Mutating a minibinder against a four helix bundle protein

The target is a four helix bundle protein from Paracoccaceae.

Target sequence: MLDLKSQLSQLKRPKLLVRAASLGQKDYRRKVHLNRVLGGNVPAKASAILIQLCDLENHQNSLRKTRDAAYSAARHVEILIALIAESQRFANHSG

Starting minibinder: NEEEEEGESLEEAYRRMEISIFSSLLEALVEAGDDVDKELVRNVRRELREPAKKPPELRDIYERMVAYLQ

The predicted pose of the binder on its target:
């Protein structure tokens, strides 16, 4: 569970998205990023943040697989950047 | 760095984040070369459509993406 990048590869997320999210880690600005991704309604608990990010990521992936016009690769990467960063933060601070 | 730019508006912060995201997509696309997922490329290009209406940084990224895409 803690190696999210490997899990994304095993779940067959496109390599372009996973790589772009990895490259975007260096520019991750937590408050700015979470505020935009979660719509300004950022939960206080780390587990709640992770659950919401997972739900958003799964939703975008479903839109991608169904070729829905609402799908945005940039938004999908934005969510993945936050999800990876917050998962690592949670693992590091919980241990 | 990320919190050293006092006076940065929320709008400016979002713009910089968007530029970073598209830059990361461009970099990943260049690395992928011919192994790129064409559906994803089309999606990114659509979002950057009308580059004359974009900030200069996004316009530059769009033009570079066009150069790497068919």
């Amino acid at each position: 569970m803690l190696d999210l990048k490997s899990q994304l590869s095993q779940l067959k997320r496109p390599k372009l998205l996973v790589r772009a999210a990895s490259l975007g880690q260096k520019d991750y600005r937590r408050k700015v990023h979470l505020n935009r991704v979660l719509g300004g309604n950022v939960p206080a608990k780390a587990s709640a943040i992770l659950i919401q990010l997972c739900d958003l990521e799964n939703h975008q992936n479903s839109l991608r697989k169904t070729r829905d016009a609402a799908y945005s690769a940039a938004r999908h990467v934005e969510i993945l950047i936050a999800l990876i960063a917050e998962s690592q933060r949670f693992a590091n601070h919980s241990g | 760095n990320e919190e050293e730019e006092e006076g940065e508006s929320l709008e400016e912060a979002y713009r910089r984040m968007e530029i970073s995201i598209f830059s990361s997509l461009l970099e990943a696309l260049v690395e992928a070369g011919d192994d790129v997922d064409k559906e994803l490329v089309r999606n990114v290009r659509r979002e950057l459509r009308e580059p004359a209406k974009k900030p200069p940084e996004l316009r530059d990224i769009y033009e570079r993406m066009v150069a790497y895409l068919q």

None of these binders has been made or tested, so every structure and binding effect here is a prediction.

Round 1. Glu27, in the binder's first helix, rests against the target's Leu23. Would a Glu27Gln variant lose its grip? Result: no, the predicted grip stays about the same, and the starting design remains the baseline, the best design so far. Gln27 keeps the contact with Leu23. Glutamine has roughly glutamate's shape without its charge, which suggests that the charge matters little here.

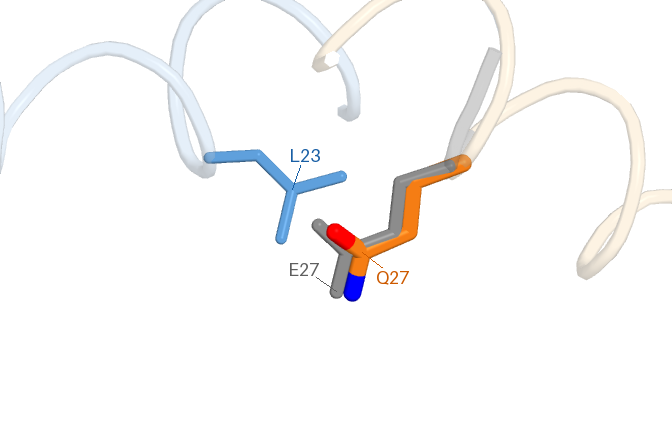
Glu27Gln beside the target's Leu23, with the old side chain in gray, the new one in orange and the target residue in blue. These views use one predicted model apiece and draw its polar contacts as dashes; the text goes by what most predictions agree on, which may be fewer bonds.

Round 2. In the binder's N-terminal loop, Glu2 only grazes the target's Arg29, while Glu3 and Glu4 have no lasting contacts. Do Glu2Asp, Glu3Gly and Glu4Pro together sacrifice binding strength? Result: no, predicted strength improves greatly, and all three enter the baseline. Asp2 forms backbone-to-backbone hydrogen bonds with the target's Arg30, Lys31 and Val32, and nestles against the first two. Pro4 sits on Val32, and Gly3 brushes the same stretch. Flexible glycine and rigid proline may help the loop lie along the target, but no single mutation can take the credit.

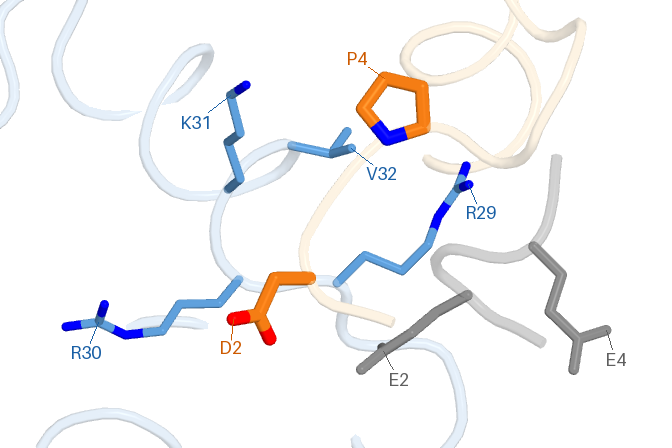
Glu2Asp and Glu4Pro near the target's Arg29 to Val32, with the old binder laid onto the new pose.

Round 3. The binder's Gly3 and Leu10 touch the target lightly, while Asn43, in its second helix, leans on target Tyr71 and hydrogen bonds to the backbone there and at Ala73. Would Gly3Ala, Leu10Met and Asn43Lys help or hurt? Result: they hurt predicted binding and are dropped. Lys43 keeps Tyr71 but misses Ala73, and Met10 remains peripheral. Ala3 gains a backbone hydrogen bond to target Arg29, while neighboring Asp2 loses its bond to Arg30. Either rearrangement could contribute to the decline.

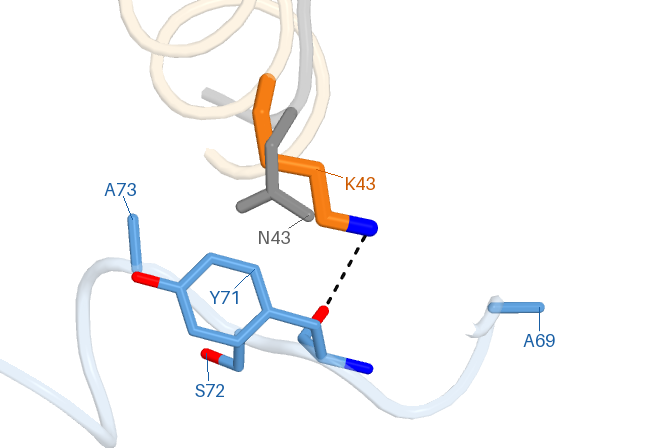
Asn43Lys with the target's Ala69, Tyr71, Ser72 and Ala73.

Round 4. Glu47, further along the binder's second helix, hydrogen bonds to the target's Ser72. Would you expect Glu47Leu to destabilize the complex? Result: yes, the complex is predicted to be less stable, so Glu47 stays. Leucine settles against target Ala74, but its side chain cannot accept a hydrogen bond. A small hydrophobic contact seems a poor trade for a polar link to this target loop.

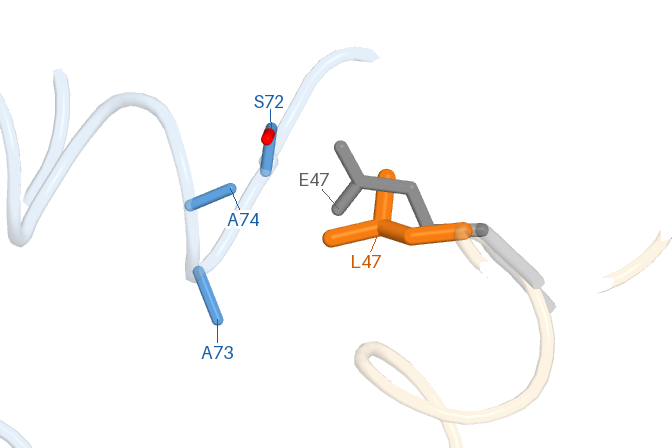
Glu47Leu beside the target's Ser72, Ala73 and Ala74.

Round 5. The binder's Glu27 still lies against target Leu23. Does the binder bind better with Glu27Ile? Result: no, predicted binding is worse, and the baseline stands. Ile27 also touches Leu23, so the contacts do not explain the loss. Since glutamine is tolerated, this position may prefer a long side chain with a polar tip. Isoleucine also branches close to the backbone, which can be awkward in a helix.

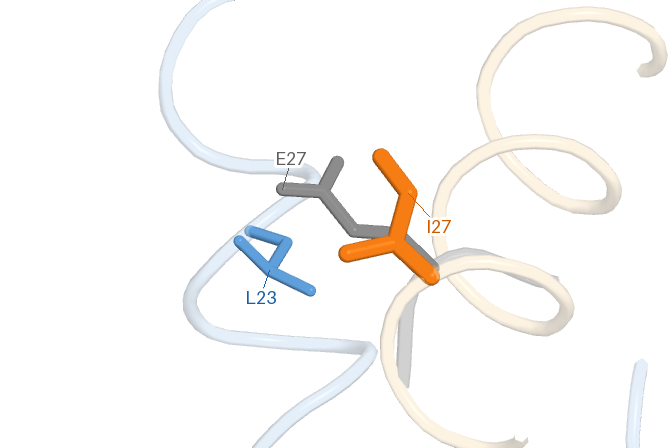
Glu27Ile next to the target's Leu23.

Round 6. The binder's Asp2 pairs its backbone with the target's Arg30, Lys31 and Val32. If the Asp2Phe variant were made, would it lose its grip? Result: yes, the modelled grip loosens, and Asp2 is kept. Phe2 merely skims the segment, and the backbone hydrogen bonds disappear. A bulky, uncharged ring probably suits this positively charged stretch less well than an acidic side chain does.

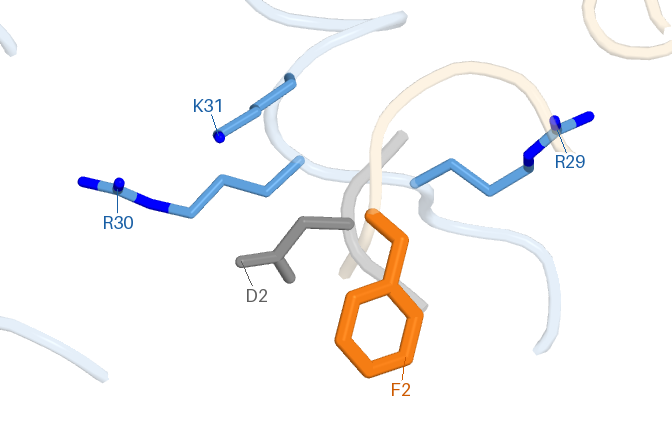
Asp2Phe with the target's Arg29, Arg30 and Lys31.

Round 7. In the binder's first helix, Tyr14 lies against target Val32 and Arg36 and hydrogen bonds to Asn35, while Phe22 covers target Ala74. Arg46, in the binder's second helix, has no regular target partner. Do Tyr14Leu, Phe22Asp and Arg46Glu sacrifice binding strength? Result: yes, predicted strength falls sharply, and the set is discarded. The variant cannot be placed reliably on the target, so its contacts are unknown. Removing two aromatic rings and putting a charge at a hydrophobic contact are plausible causes, though the three mutations cannot be separated.

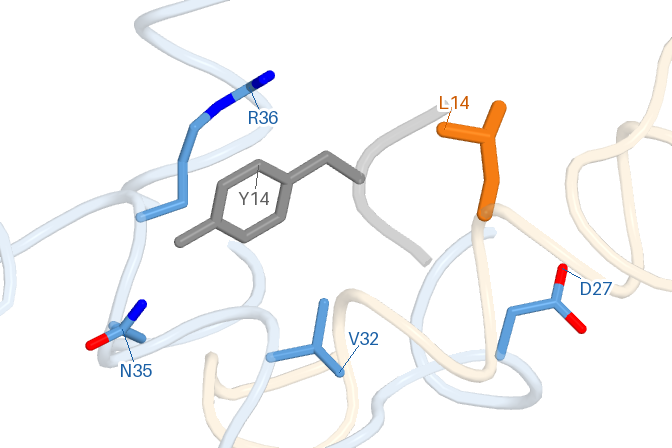
Tyr14Leu near the target's Asp27, Val32, Asn35 and Arg36, with the variant laid onto the earlier design's pose.

Round 8. Glu31, near the end of the binder's first helix, forms a salt bridge with target Arg19. Would Glu31Asn help or hurt the interaction? Result: it is predicted to hurt, so Glu31 remains. Asparagine is shorter and neutral, and it finds no lasting partner. The lost salt bridge is the likeliest explanation.

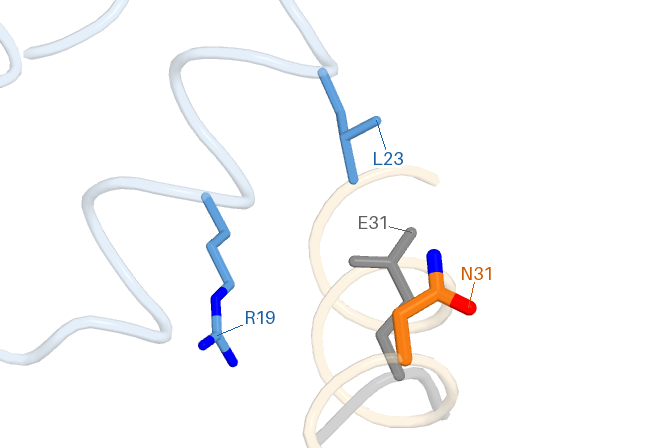
Glu31Asn with the target's Arg19 and Leu23.

Round 9. The binder's Asp2 bonds to the target backbone from Arg30 to Val32, with Gly3 hovering alongside, and its Tyr14 engages target Val32, Asn35 and Arg36. Would you expect Asp2Glu, Gly3Glu and Tyr14Arg to destabilize the complex? Result: yes, predicted stability drops steeply, and the baseline is unchanged. Glu2 loses the backbone pairing, although Glu3 gains a backbone hydrogen bond to target Arg29. Arg14 still bonds to Asn35 but gives up the ring's packing. Weakening two neighboring holds at once may account for the size of the drop.

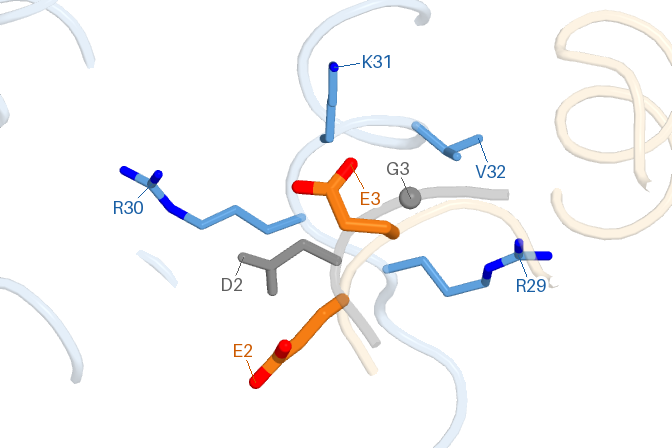
Asp2Glu and Gly3Glu beside the target's Arg29 to Val32.

Round 10. Pro55 sits in a binder loop and makes no sustained contact with the target. Does the binder bind better with Pro55Asp? Result: yes, predicted binding is better, and Asp55 joins the baseline. It stays clear of the target too, but contacts shift elsewhere. Binder Met17 reaches target Glu78, and binder Glu47 adds packing against Ser72 and a hydrogen bond to the Ala73 backbone. Meanwhile, the binder's Leu25 and Asn43 let go of target Ala74 and Tyr71, respectively. The benefit appears indirect, perhaps through loop geometry or overall charge, and the contacts do not settle its cause.

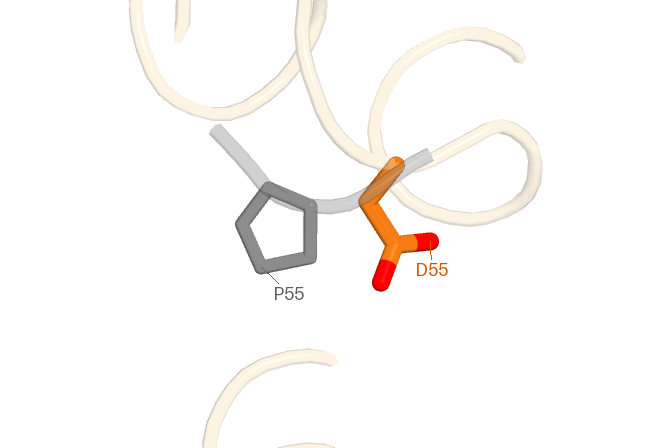
Pro55Asp, with the old binder laid onto the new pose and no target residue near enough to draw.

Round 11. The binder's Tyr14 combines packing against target Val32 and Arg36 with a hydrogen bond to Asn35. Would a Tyr14Trp variant lose its grip? Result: no, the computed grip is about the same, and the baseline keeps tyrosine. Trp14 rests on Arg36 and hydrogen bonds to the Val32 backbone instead. Both residues offer an aromatic face and a hydrogen bond donor, which may be why either serves.

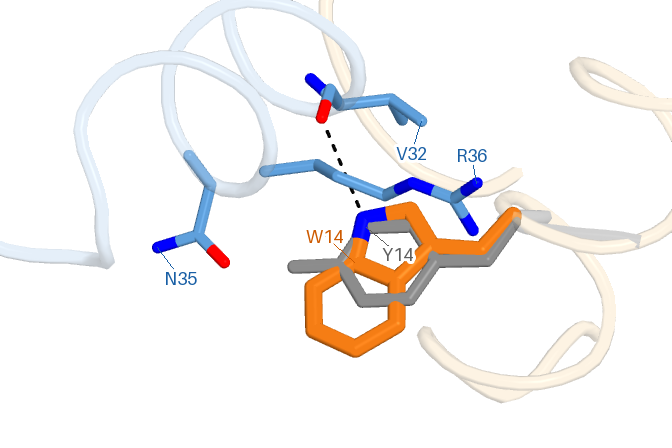
Tyr14Trp among the target's Val32, Asn35 and Arg36.

Round 12. The binder's Asp2 pairs with the target backbone, its Ala13 touches target Val32, and its Glu47 hydrogen bonds to target Ser72 and the backbone of Ala73 and Ala74. Do Asp2Gly, Ala13Gly and Glu47Phe sacrifice binding strength? Result: yes, predicted strength falls, and none is kept. Gly2 retains only the bond to target Arg30, and Gly13 scarcely reaches Val32. Phe47 lies against target Tyr71 and Ser72 without hydrogen bonding. That echoes round 4, though the glycines could also cost something by loosening the loop and helix.

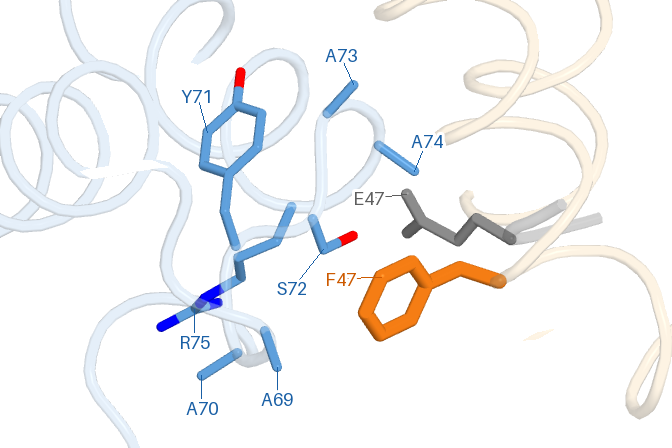
Glu47Phe alongside the target's Ala69 to Arg75.

Round 13. The binder's Gly3 brushes the target, its Met17 contacts target His33, Arg36 and Glu78, and its Ile21 sits on target Ala74, Val77 and Glu78. Would Gly3Tyr, Met17Leu and Ile21Lys help or hurt? Result: they hurt the modelled interaction and are set aside. Tyr3 hydrogen bonds to target Arg29 and Lys31, while Leu17 touches Val32 and His33. Lys21 forms a salt bridge with Glu78, but leaves Val77 and brings its positive charge close to Arg36. Repulsion and lost packing may outweigh the new polar contacts.

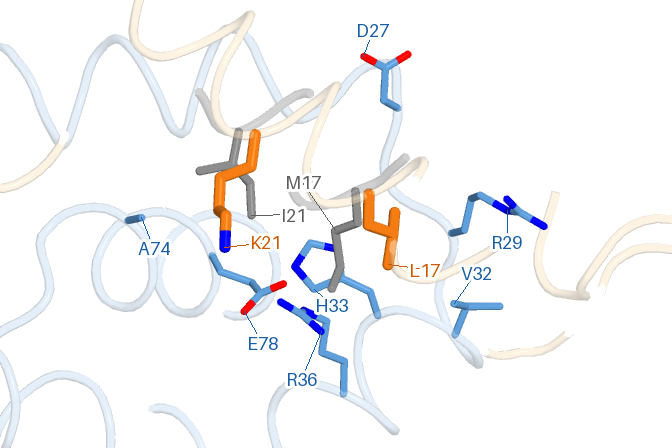
Ile21Lys and Met17Leu with target residues including Val32, His33, Arg36, Ala74 and Glu78.

Round 14. Leu25, in the binder's first helix, fits against target Ala20 and Val77. Would you expect Leu25Phe to destabilize the complex? Result: no, predicted stability is about the same, and Leu25 stays. The ring keeps both partners and also reaches target Leu16, Leu17 and Ala73. This hydrophobic patch apparently has room for a larger side chain, but leucine may already supply the packing it needs.

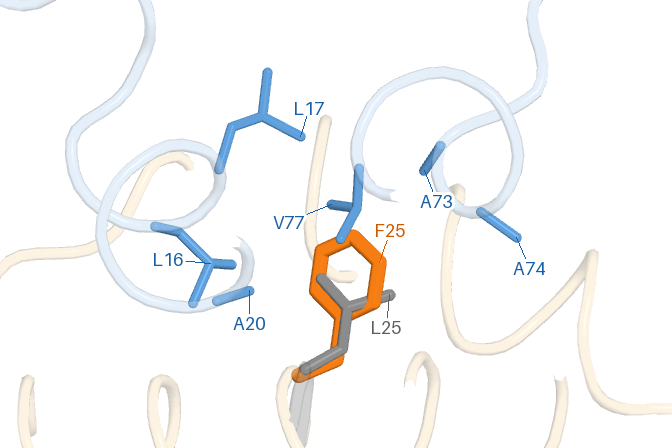
Leu25Phe among the target's Leu16, Leu17, Ala20, Ala73, Ala74 and Val77.

Round 15. The binder's Met17 spans target His33, Arg36 and Glu78, its Leu29 grazes target Leu16, and its Leu40 tucks against target Pro14, Leu16 and Leu17. Does it bind better with Met17Gln, Leu29Ile and Leu40Trp? Result: no, predicted binding is worse, so the baseline holds. Gln17 keeps His33 and hydrogen bonds to Glu78, and Ile29 presses on Leu16. Trp40 trades Pro14 for target Ala73, while the salt bridge from binder Asp35 to target Lys15 disappears. The large ring may disturb this end of the interface, though reduced packing at position 17 could also be responsible.

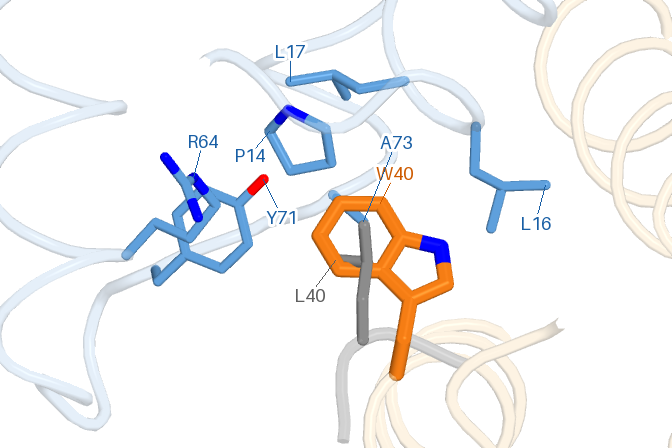
Leu40Trp with the target's Pro14, Leu16, Leu17, Arg64, Tyr71 and Ala73.

Round 16. The binder's Phe22 and Glu27 rest on target Ala74 and Leu23, respectively, and its Glu47 hydrogen bonds along target Ser72 to Ala74. Would a variant with Phe22Leu, Glu27His and Glu47Leu lose its grip? Result: yes, the predicted grip loosens greatly, and all three are dropped. Leu22 and His27 hardly reach their partners, and Leu47 touches Ala74 without hydrogen bonds. Glu47Leu is unfavorable alone in round 4, so it probably contributes, and the thinner packing may add to the cost.

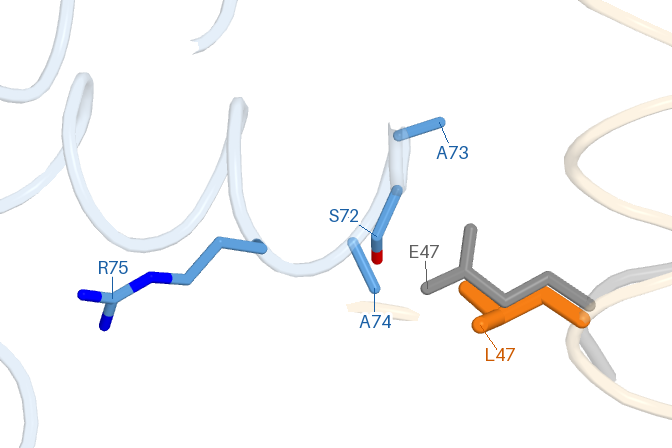
Glu47Leu near the target's Ser72 to Arg75.

Round 17. The binder's Glu8 forms a salt bridge with target Arg29, its Leu10 skims target Asn35, and its Phe22 covers target Ala74. Do Glu8Arg, Leu10Ala and Phe22Trp sacrifice binding strength? Result: no, predicted strength is roughly preserved, and the baseline stays as it is. Trp22 keeps Ala74, while Arg8 and Ala10 have no lasting contacts. Binder Asp2 also loses its backbone hydrogen bonds. The contacts do not explain why this costs so little: either those bonds and the salt bridge are dispensable, or something else compensates.

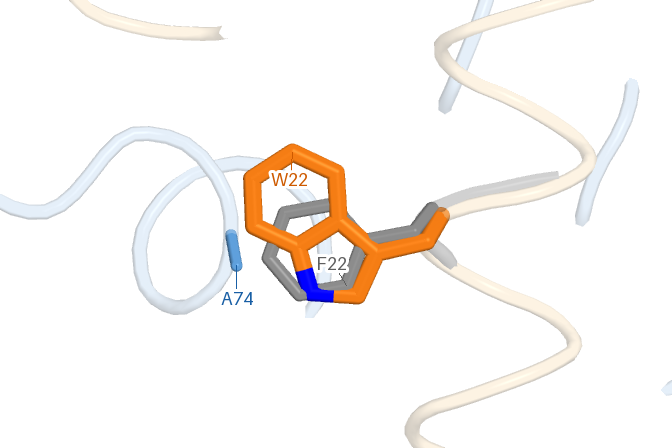
Phe22Trp beside the target's Ala74.

Round 18. Glu39, in the binder's second helix, lies along target Arg67 and forms a salt bridge with it. Would Glu39Asp help or hurt? Result: neither, really, according to the prediction, so Glu39 is retained. The shorter Asp39 loses the packing but keeps the salt bridge, suggesting that either acid has enough reach.

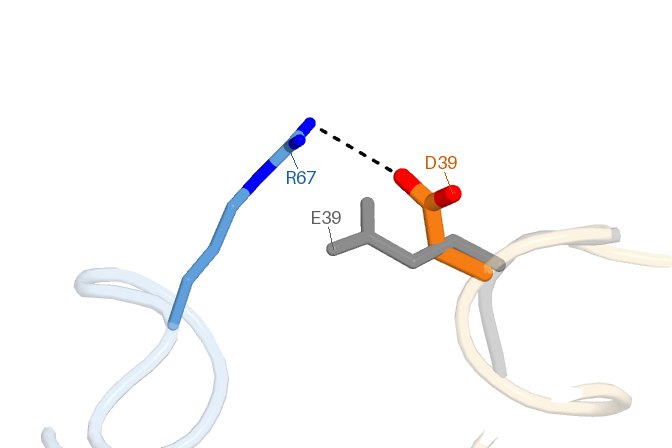
Glu39Asp next to the target's Arg67.

Round 19. The binder's Asp2 leans on target Lys31 and bonds to the backbone from Arg30 to Val32. Would you expect Asp2Glu alone to destabilize the complex? Result: no, computed stability is about the same, and Asp2 stays. Glu2 keeps only the backbone bond to Lys31, so negative charge may matter more here than the full pairing. This also points toward Gly3Glu or Tyr14Arg as the trouble in round 9, although the baseline differs.

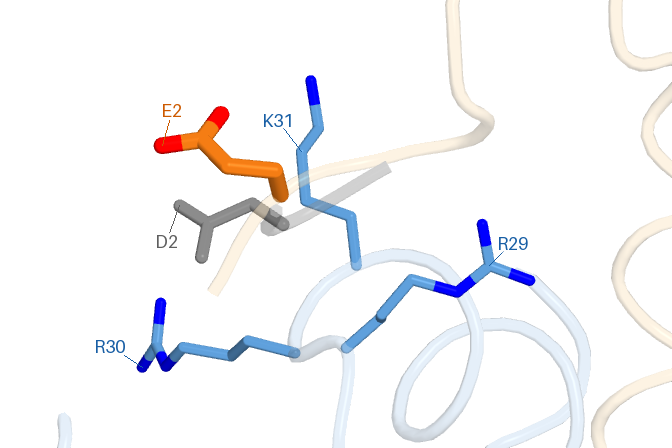
Asp2Glu with the target's Arg29, Arg30 and Lys31.

The best design overall is the baseline from round 10, carrying Glu2Asp, Glu3Gly, Glu4Pro and Pro55Asp. It is predicted to bind far better than the starting design, and its interface is modelled with confidence.

Final sequence: NDGPEEGESLEEAYRRMEISIFSSLLEALVEAGDDVDKELVRNVRRELREPAKKDPELRDIYERMVAYLQ

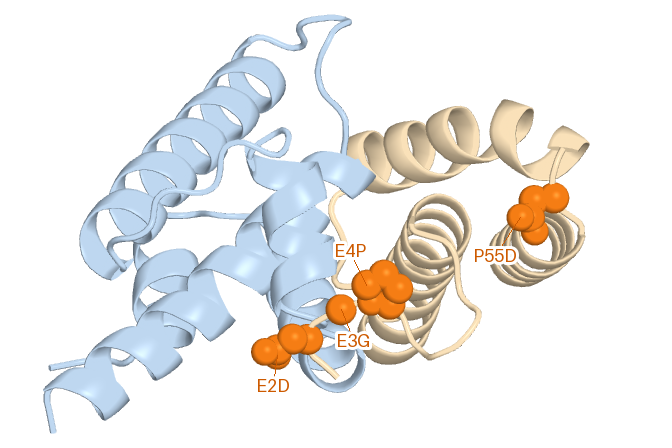
The final complex, with the target in pale blue, the binder in pale orange and the side chains that differ from the start as orange spheres.

What does this target want from a binder? The predictions favor a first helix with a hydrophobic face, in which Met17, Ile21, Phe22 and Leu25 cover the target around Ala20, His33, Ala74, Val77 and Glu78. Binder position 25 accepts leucine or phenylalanine, and position 14 accepts tyrosine or tryptophan. From the second helix, Leu40 covers target Pro14, Leu16 and Leu17.

Around that core, the predictions favor acidic binder residues: Glu31 for target Arg19, Glu47 for hydrogen bonds along target Ser72 to Ala74, and either acid at position 39 for target Arg67. Binder position 27 suits glutamate or glutamine. The largest predicted gain comes from Asp2, Gly3 and Pro4 together, lying along target Arg29 to Val32, and glutamate also serves at position 2. The binder's Asp55 helps from outside the interface.

The predictions argue against Asp2Phe, Glu27Ile, Glu31Asn and Glu47Leu, each of which is unfavorable alone. They also suggest avoiding nonaromatic residues at binder positions 14 and 22, replacements for Met17, lysine at 21 and tryptophan at 40, though that evidence comes only from combined mutations.